Researcher: The starting design is a nanobody against a bacterial HMA domain-containing protein.

Target: MKSIVLALATALTATAAWAGEQTVIVEVTGLTCPSCPYIAADAIKSLETVQILEVDYDAAAQLARYTVTYDDDVTSAAAVATASDGFGYPGRIVGDDGS

Starting nanobody: EVQLVESGGGLVQAGGSLRLFCAASGFISSDYLTAWLRQAPGKRREWVALIFESGDTEYADSVKDRFTISRDNAKNTVSLQMNSLKPEDTAIYFCARLTLTDPTLWGQGTQVTVSS

A model of the two together, with the target as the first chain:
């Protein structure tokens, strides 16, 4: 009974919807003031679909690592990494699977 | 659920004063700061003033020395005293509560109109 074979029914190309949510760690530097990590966090969270799950803030080193999720159909790792640059808080993506 | 409610907006003549209030309707135990922002017609929303749990404050240059942010812990309110108002201060004023991880909490906004 393998009649369908189908087919090519396959036309269902896997869309980005299947892999939409991504998680990255953004390291933000230049956090020289008490409000800085909050302002940087707000800038990152202002992007659509972006949520911050955890923050590791090191005031002595003037940096923070934000664990961020986003929908890659809507925004990108590059957008997330640079969201706080305009406030003078440079960001970069660092390893998200244990490094 | 915590909600922020602004009050105190209205119409005032240039040179006048207004005091805005931001009240939280729930209890929050995490670290946060409270900020006032404003958005004038056709412009981007901008930070105006903020206050930490410590009581330390920061102000935008455009309002420094005219606006004062303060907190009343007994009433769980943050206020913004606005003196020497100018027509360019006309905007919708929002209070917000920022934490490092949680979504920013926003009030609905209160209109301030300064007529010349």
């Amino acid at each position: 009974m393998k009649s369908i074979v189908l087919a090519l029914a396959t036309a269902l190309t896997a869309t980005a919807a299947w892999a939409g949510e991504q998680t990255v760690i953004v390291e933000v530097t230049g956090l020289t003031c008490p409000s800085c990590p909050y302002i940087a966090a707000d800038a990152i969270k202002s992007l659509e679909t972006v949520q911050i799950l955890e923050v590791d803030y090191d005031a002595a080193a003037q940096l923070a690592r934000y664990t961020v999720t986003y929908d890659d159909d809507v925004t990108s790792a590059a957008a997330v990494a640079t969201a706080s640059d305009g406030f003078g808080y440079p960001g970069r993506i660092v390893g998200d699977d244990g490094s | 659920e915590v909600q922020l409610v602004e009050s105190g907006g209205g119409l005032v003549q240039a040179g006048g004063s207004l005091r805005l209030f931001c009240a939280a309707s729930g209890f929050i135990s995490s670290d946060y700061l409270t900020a006032w922002l404003r958005q004038a017609p056709g412009k981007r929303r901008e930070w105006v003033a903020l206050i930490f749990e410590s009581g330390d404050t920061e102000y935008a240059d455009s309002v420094k020395d005219r606006f004062t942010i303060s907190r009343d812990n007994a009433k769980n309110t943050v206020s913004l005293q606005m003196n020497s108002l100018k027509p360019e201060d006309t905007a919708i004023y929002f209070c917000a509560r920022l934490t490092l991880t949680d979504p920013t909490l926003w009030g609905q906004g209160t209109q301030v109109t300064v007529s010349s």

How does it sit?

Modeller: The structures and binding changes here are computed predictions, not observations. Numbering runs sequentially along each chain, not by an antibody scheme. Binder L33 in CDR1 and L50, F52 and E58 in CDR2 gather around target S35. In CDR3, L98 and L100 rest against Y38 on the target's helix, T101 reaches a strand, T104 hydrogen-bonds to target D42, and the backbones of T99 and D102 bond to target K45. Each design builds on the running best, and swaps carry forward only if the design improves on it.

Researcher: Is L98→D with T101→I, both in CDR3, favourable for binding?

Modeller: No, it is predicted to be very unfavourable. L98 had packed against target Y38 and D42, and T101 against I52 and E54; now no reliable pose emerges. Aspartate may repel D42, but the swaps' effects can't be separated.

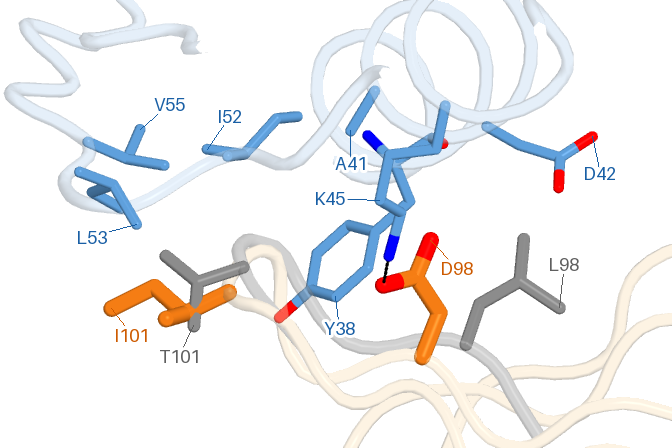
L98→D and T101→I near target Y38, D42 and I52, with old side chains gray, new ones orange and target residues blue. Each close-up shows one of several predicted models, with close polar atoms joined by dashes; the discussion ignores those that don't recur across predictions.

Researcher: Does L98→V with T99→W gain or lose affinity?

Modeller: It gains predicted affinity and becomes the running best. The shorter V98 keeps target Y38 and leaves D42, while W99 retains the backbone bond to K45. Binder F52 also picks up Y38. Either swap could be responsible.

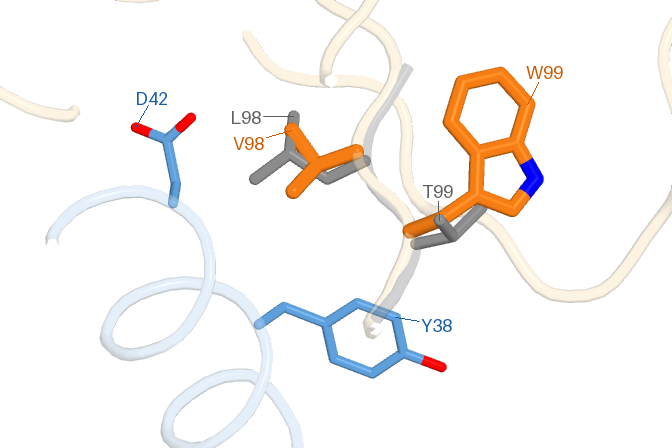
L98→V and T99→W with target Y38 and D42.

Researcher: Would F52→Y in CDR2 be a gain or a loss?

Modeller: A large predicted loss. Tyrosine still packs against target P34 and S35 and adds hydrogen bonds to their backbone, but loses Y38. Accommodating the hydroxyl may cost more than those bonds repay.

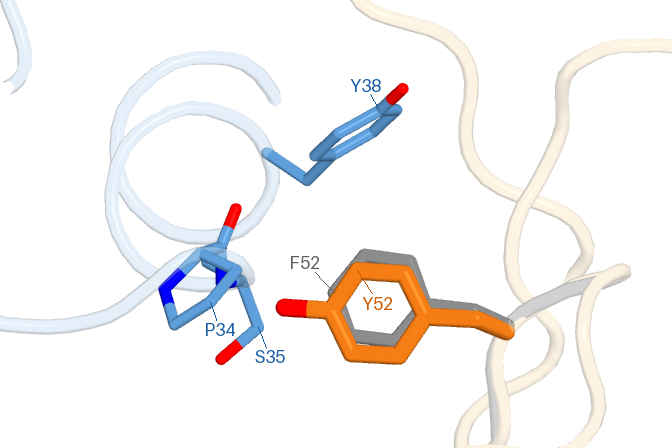
F52→Y with target P34, S35 and Y38, the old binder overlaid on the new pose.

Researcher: How do D31→E in CDR1 and L100→V in CDR3 alter the interaction?

Modeller: The modelled interaction is greatly diminished. Residue 31 only grazes target Y38 either way. V100 keeps Y38, trades P37 for A41, V55 and Y66, and adds a backbone bond to K45. Losing P37 may matter, but the contacts don't clearly explain the drop.

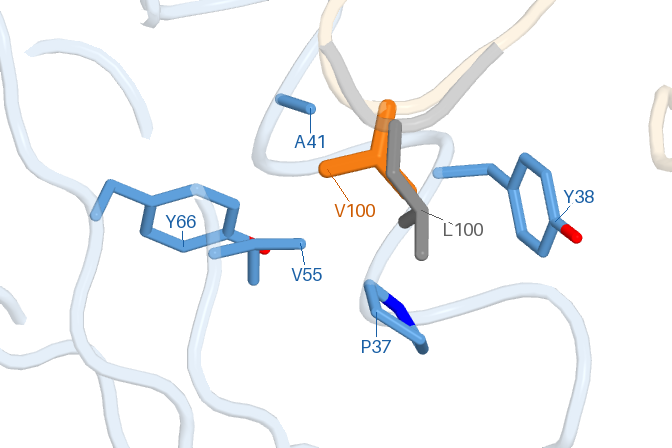
L100→V among target P37, Y38, A41, V55 and Y66.

Researcher: With D31→I and T101→I, would binding suffer?

Modeller: Yes, predicted binding suffers badly. D31 had skimmed target Y38, and T101 had lain against I52, E54 and V55; the variant has no dependable placement. Isoleucine lacks threonine's hydroxyl, a possible cause, though T101→I again has company.

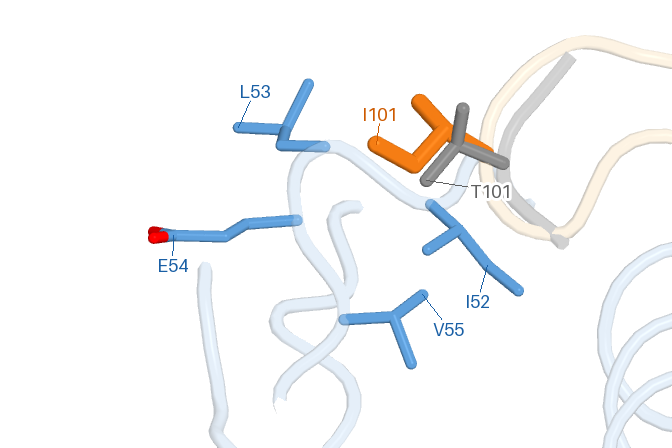
T101→I beside target I52, L53, E54 and V55.

Researcher: Is T104→S in CDR3 a favourable change?

Modeller: No, it is predicted to be unfavourable. Serine keeps the hydrogen bond to target D42, so the contacts offer no explanation. Threonine's methyl group may help hold the hydroxyl in position.

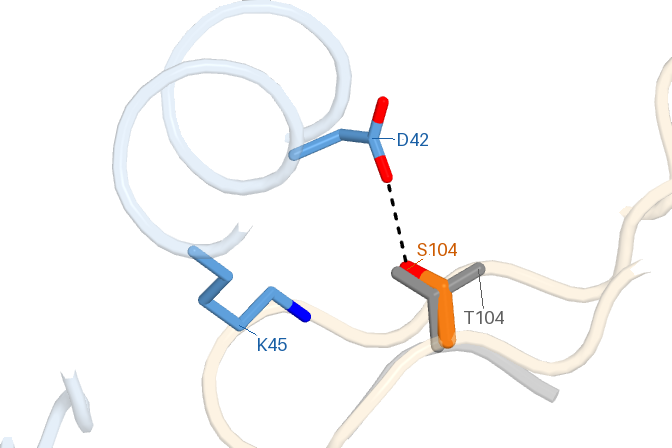
T104→S with target D42 and K45.

Researcher: Does S30→G in CDR1 gain or lose affinity against the running best?

Modeller: It gains computed affinity and is carried forward. Neither residue makes lasting contact with the target, so any explanation is indirect. Glycine might let the loop adopt a more comfortable shape.

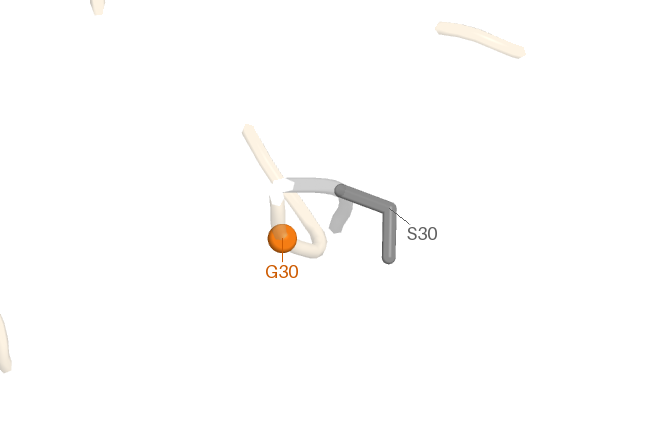
S30→G, with no target residue near enough to draw.

Researcher: Would I28→A in CDR1 with F52→L be a gain or a loss?

Modeller: A predicted gain, and both swaps stay. Residue 28 has no stable target contact before or after. L52 holds target P34 and S35 but gives up Y38, and binder E58 loses a bond to the S35 backbone. Those losses don't account for an improvement, and neither swap can take sole credit.

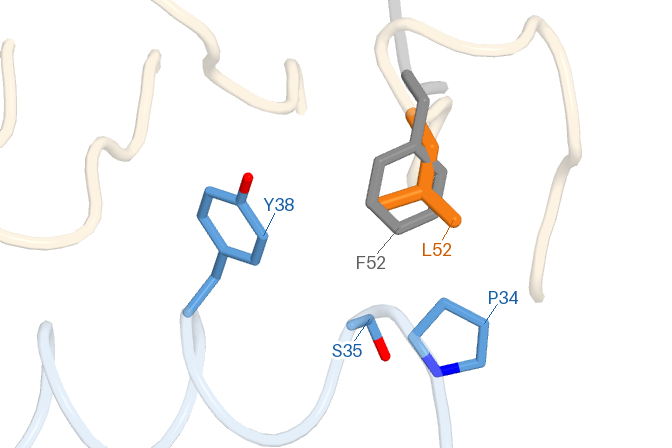
F52→L with target P34, S35 and Y38.

Researcher: How does T101→W alter the interaction?

Modeller: It is predicted to weaken. Tryptophan meets the same target residues as threonine: I52, E54 and V55. The big ring finds no new partner, suggesting that this strand is better matched by something small and polar.

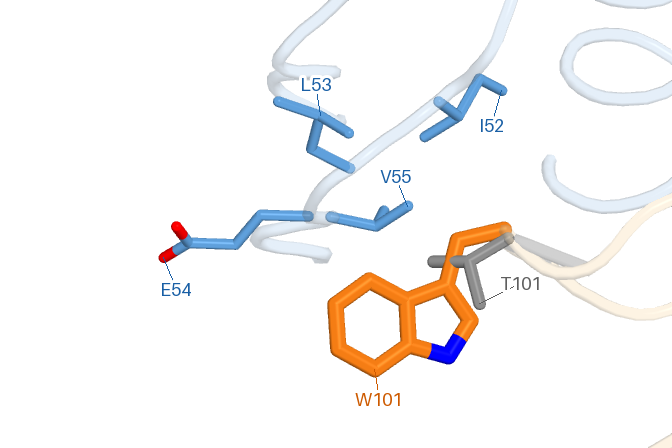
T101→W beside target I52, L53, E54 and V55.

Researcher: If L100→M and T101→F were made, would binding suffer?

Modeller: Yes, it is expected to. M100 keeps target P37 and Y38 and extends to V55 and Y57, while F101 keeps I52 and V55 but drops E54. Phenylalanine may suit that acidic neighbour poorly, although methionine could also contribute.

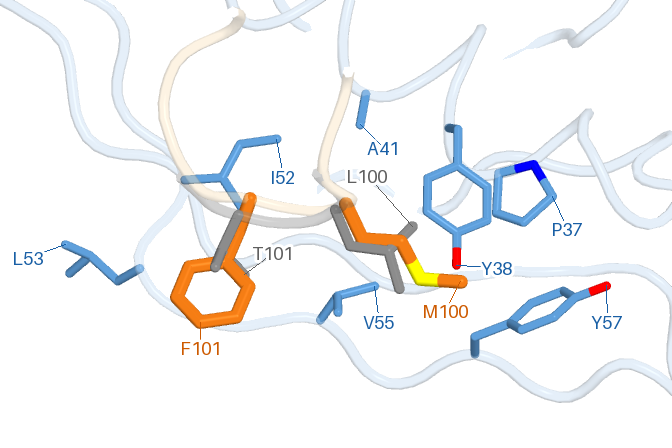
L100→M and T101→F with target P37, Y38, I52, V55 and Y57.

Researcher: Is L33→P in CDR1 with P103→E in CDR3 favourable?

Modeller: No, the prediction is strongly unfavourable. L33 had rested on target S35 and Y38, with P103 brushing K45; now the binder can't be placed with confidence. Adding or removing a proline could reshape either loop.

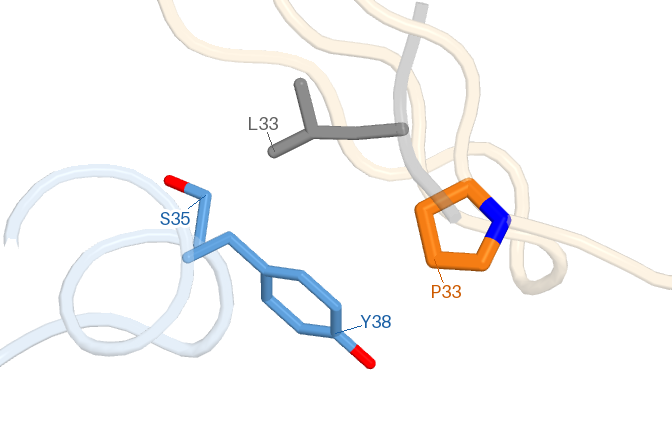
L33→P with target S35 and Y38.

Researcher: Does V98→L, restoring the original residue, gain or lose affinity?

Modeller: It loses predicted affinity. Leucine keeps target Y38 and regains D42, perhaps crowding that charged group with a greasy side chain. This isolates position 98: in the running best, valine is preferred.

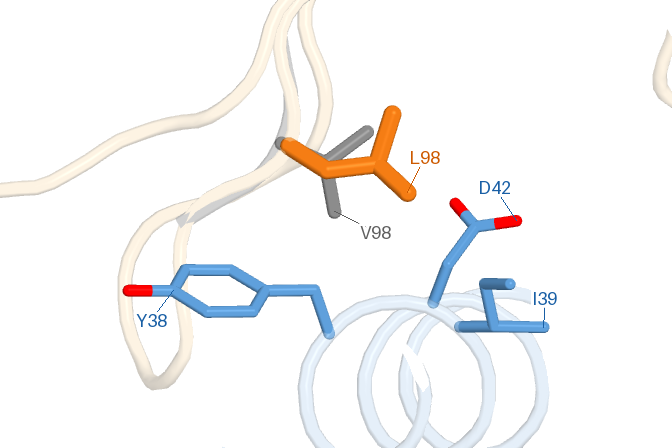
V98→L with target Y38, I39 and D42.

Researcher: Would L33→T with D102→W in CDR3 be a gain or a loss?

Modeller: A heavy computed loss. L33 had packed against target S35 and Y38, and the D102 backbone had bonded to K45; no trustworthy pose remains. Threonine may cover Y38 less well, or tryptophan may distort CDR3.

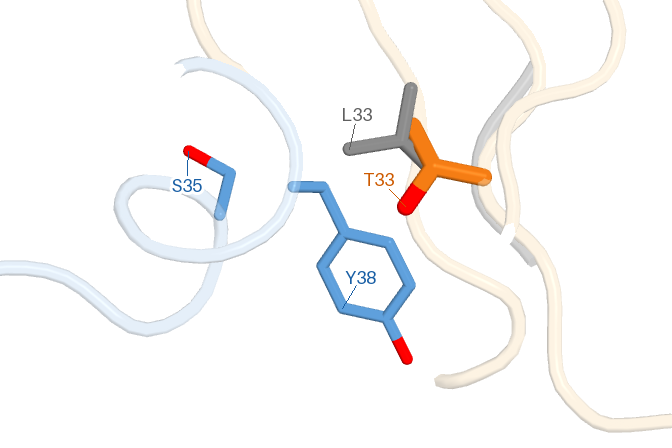
L33→T with target S35 and Y38.

Researcher: What do P103→E and T104→I do to the interaction?

Modeller: They sharply diminish it in the prediction. Residue 103 still only brushes target K45. I104 touches D42 but can't form threonine's hydrogen bond, and binder framework residue W47 loses its packing against D42 and F87. The missing hydroxyl is a plausible cause, though E103 may share the blame.

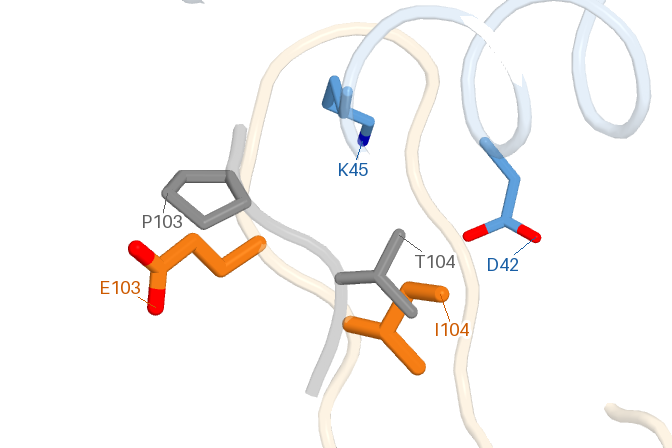
P103→E and T104→I with target D42 and K45.

Researcher: Would binding suffer with L52→Y and P103→R?

Modeller: Yes, modelled binding suffers severely. L52 had sat against target P34 and S35, with P103 at the edge of K45; the variant finds no convincing pose. Tyrosine already fared poorly at 52, and arginine might repel K45.

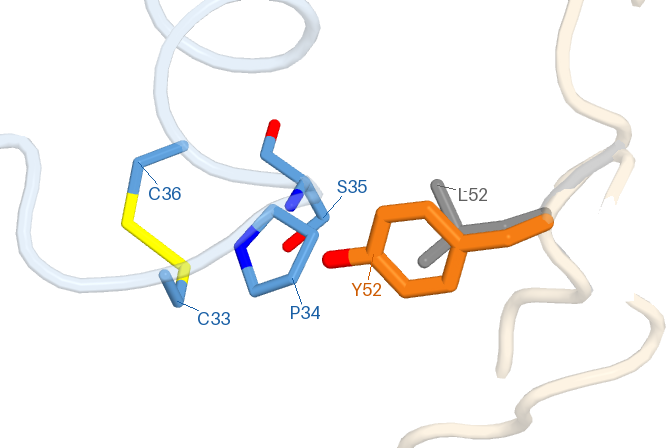
L52→Y with target C33, P34, S35 and C36, the variant overlaid on the earlier design's pose.

Researcher: Is T104→D favourable?

Modeller: No, it is predicted to be highly unfavourable. Threonine had hydrogen-bonded to target D42, and with aspartate the pose is uncertain. Replacing a hydrogen-bond donor with a negative charge probably sets up repulsion.

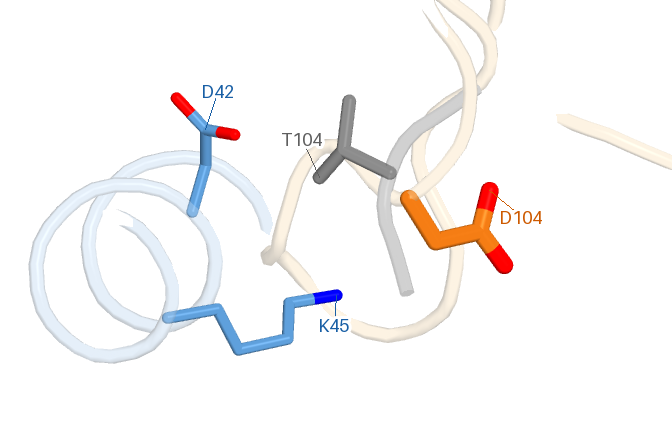
T104→D with target D42 and K45, the variant overlaid on the earlier design's pose.

Researcher: Which design is best overall?

Modeller: The one carrying I28→A, S30→G, F52→L, L98→V and T99→W. It is predicted to bind far better than the start, with a confidently modelled interface.

Final nanobody: EVQLVESGGGLVQAGGSLRLFCAASGFASGDYLTAWLRQAPGKRREWVALILESGDTEYADSVKDRFTISRDNAKNTVSLQMNSLKPEDTAIYFCARVWLTDPTLWGQGTQVTVSS

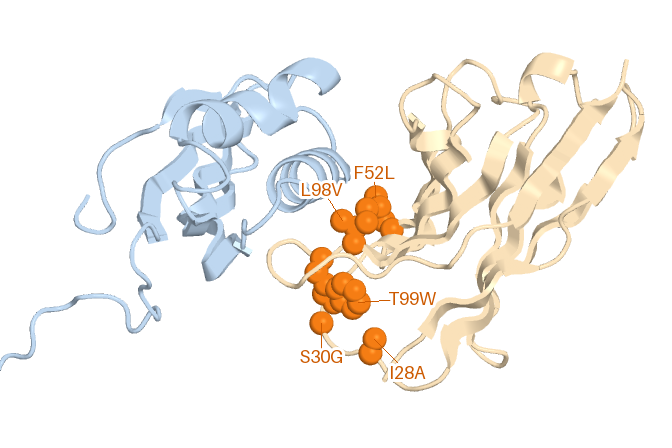
The whole final complex, target pale blue and binder pale orange, with side chains that differ from the start as orange spheres.

Researcher: What does this target want from a binder?

Modeller: The predictions favour modestly sized hydrophobic side chains around target P34, S35, P37 and Y38, supplied by binder L33, L50, L52, V98 and L100. Framework W47 covers target I39, D42 and F87. Polar contacts complete the fit: binder E58 bonds to target S35, the backbones of W99 and D102 to K45, and T104 to D42. Threonine is preferred at 104, and also at 101, against the target's strand. Away from the interface, glycine is favoured at binder position 30, while A28, L52 and W99 are supported only as members of pairs.

In the binder, the predictions argue against tyrosine at 52, leucine at 98, tryptophan at 101, and serine or especially aspartate at 104. Changes to L33, L100, D102 and P103 also look risky, though that evidence comes only from paired swaps. Above all, they favour compact packing and polar groups matched to their partners over simply touching more of the target.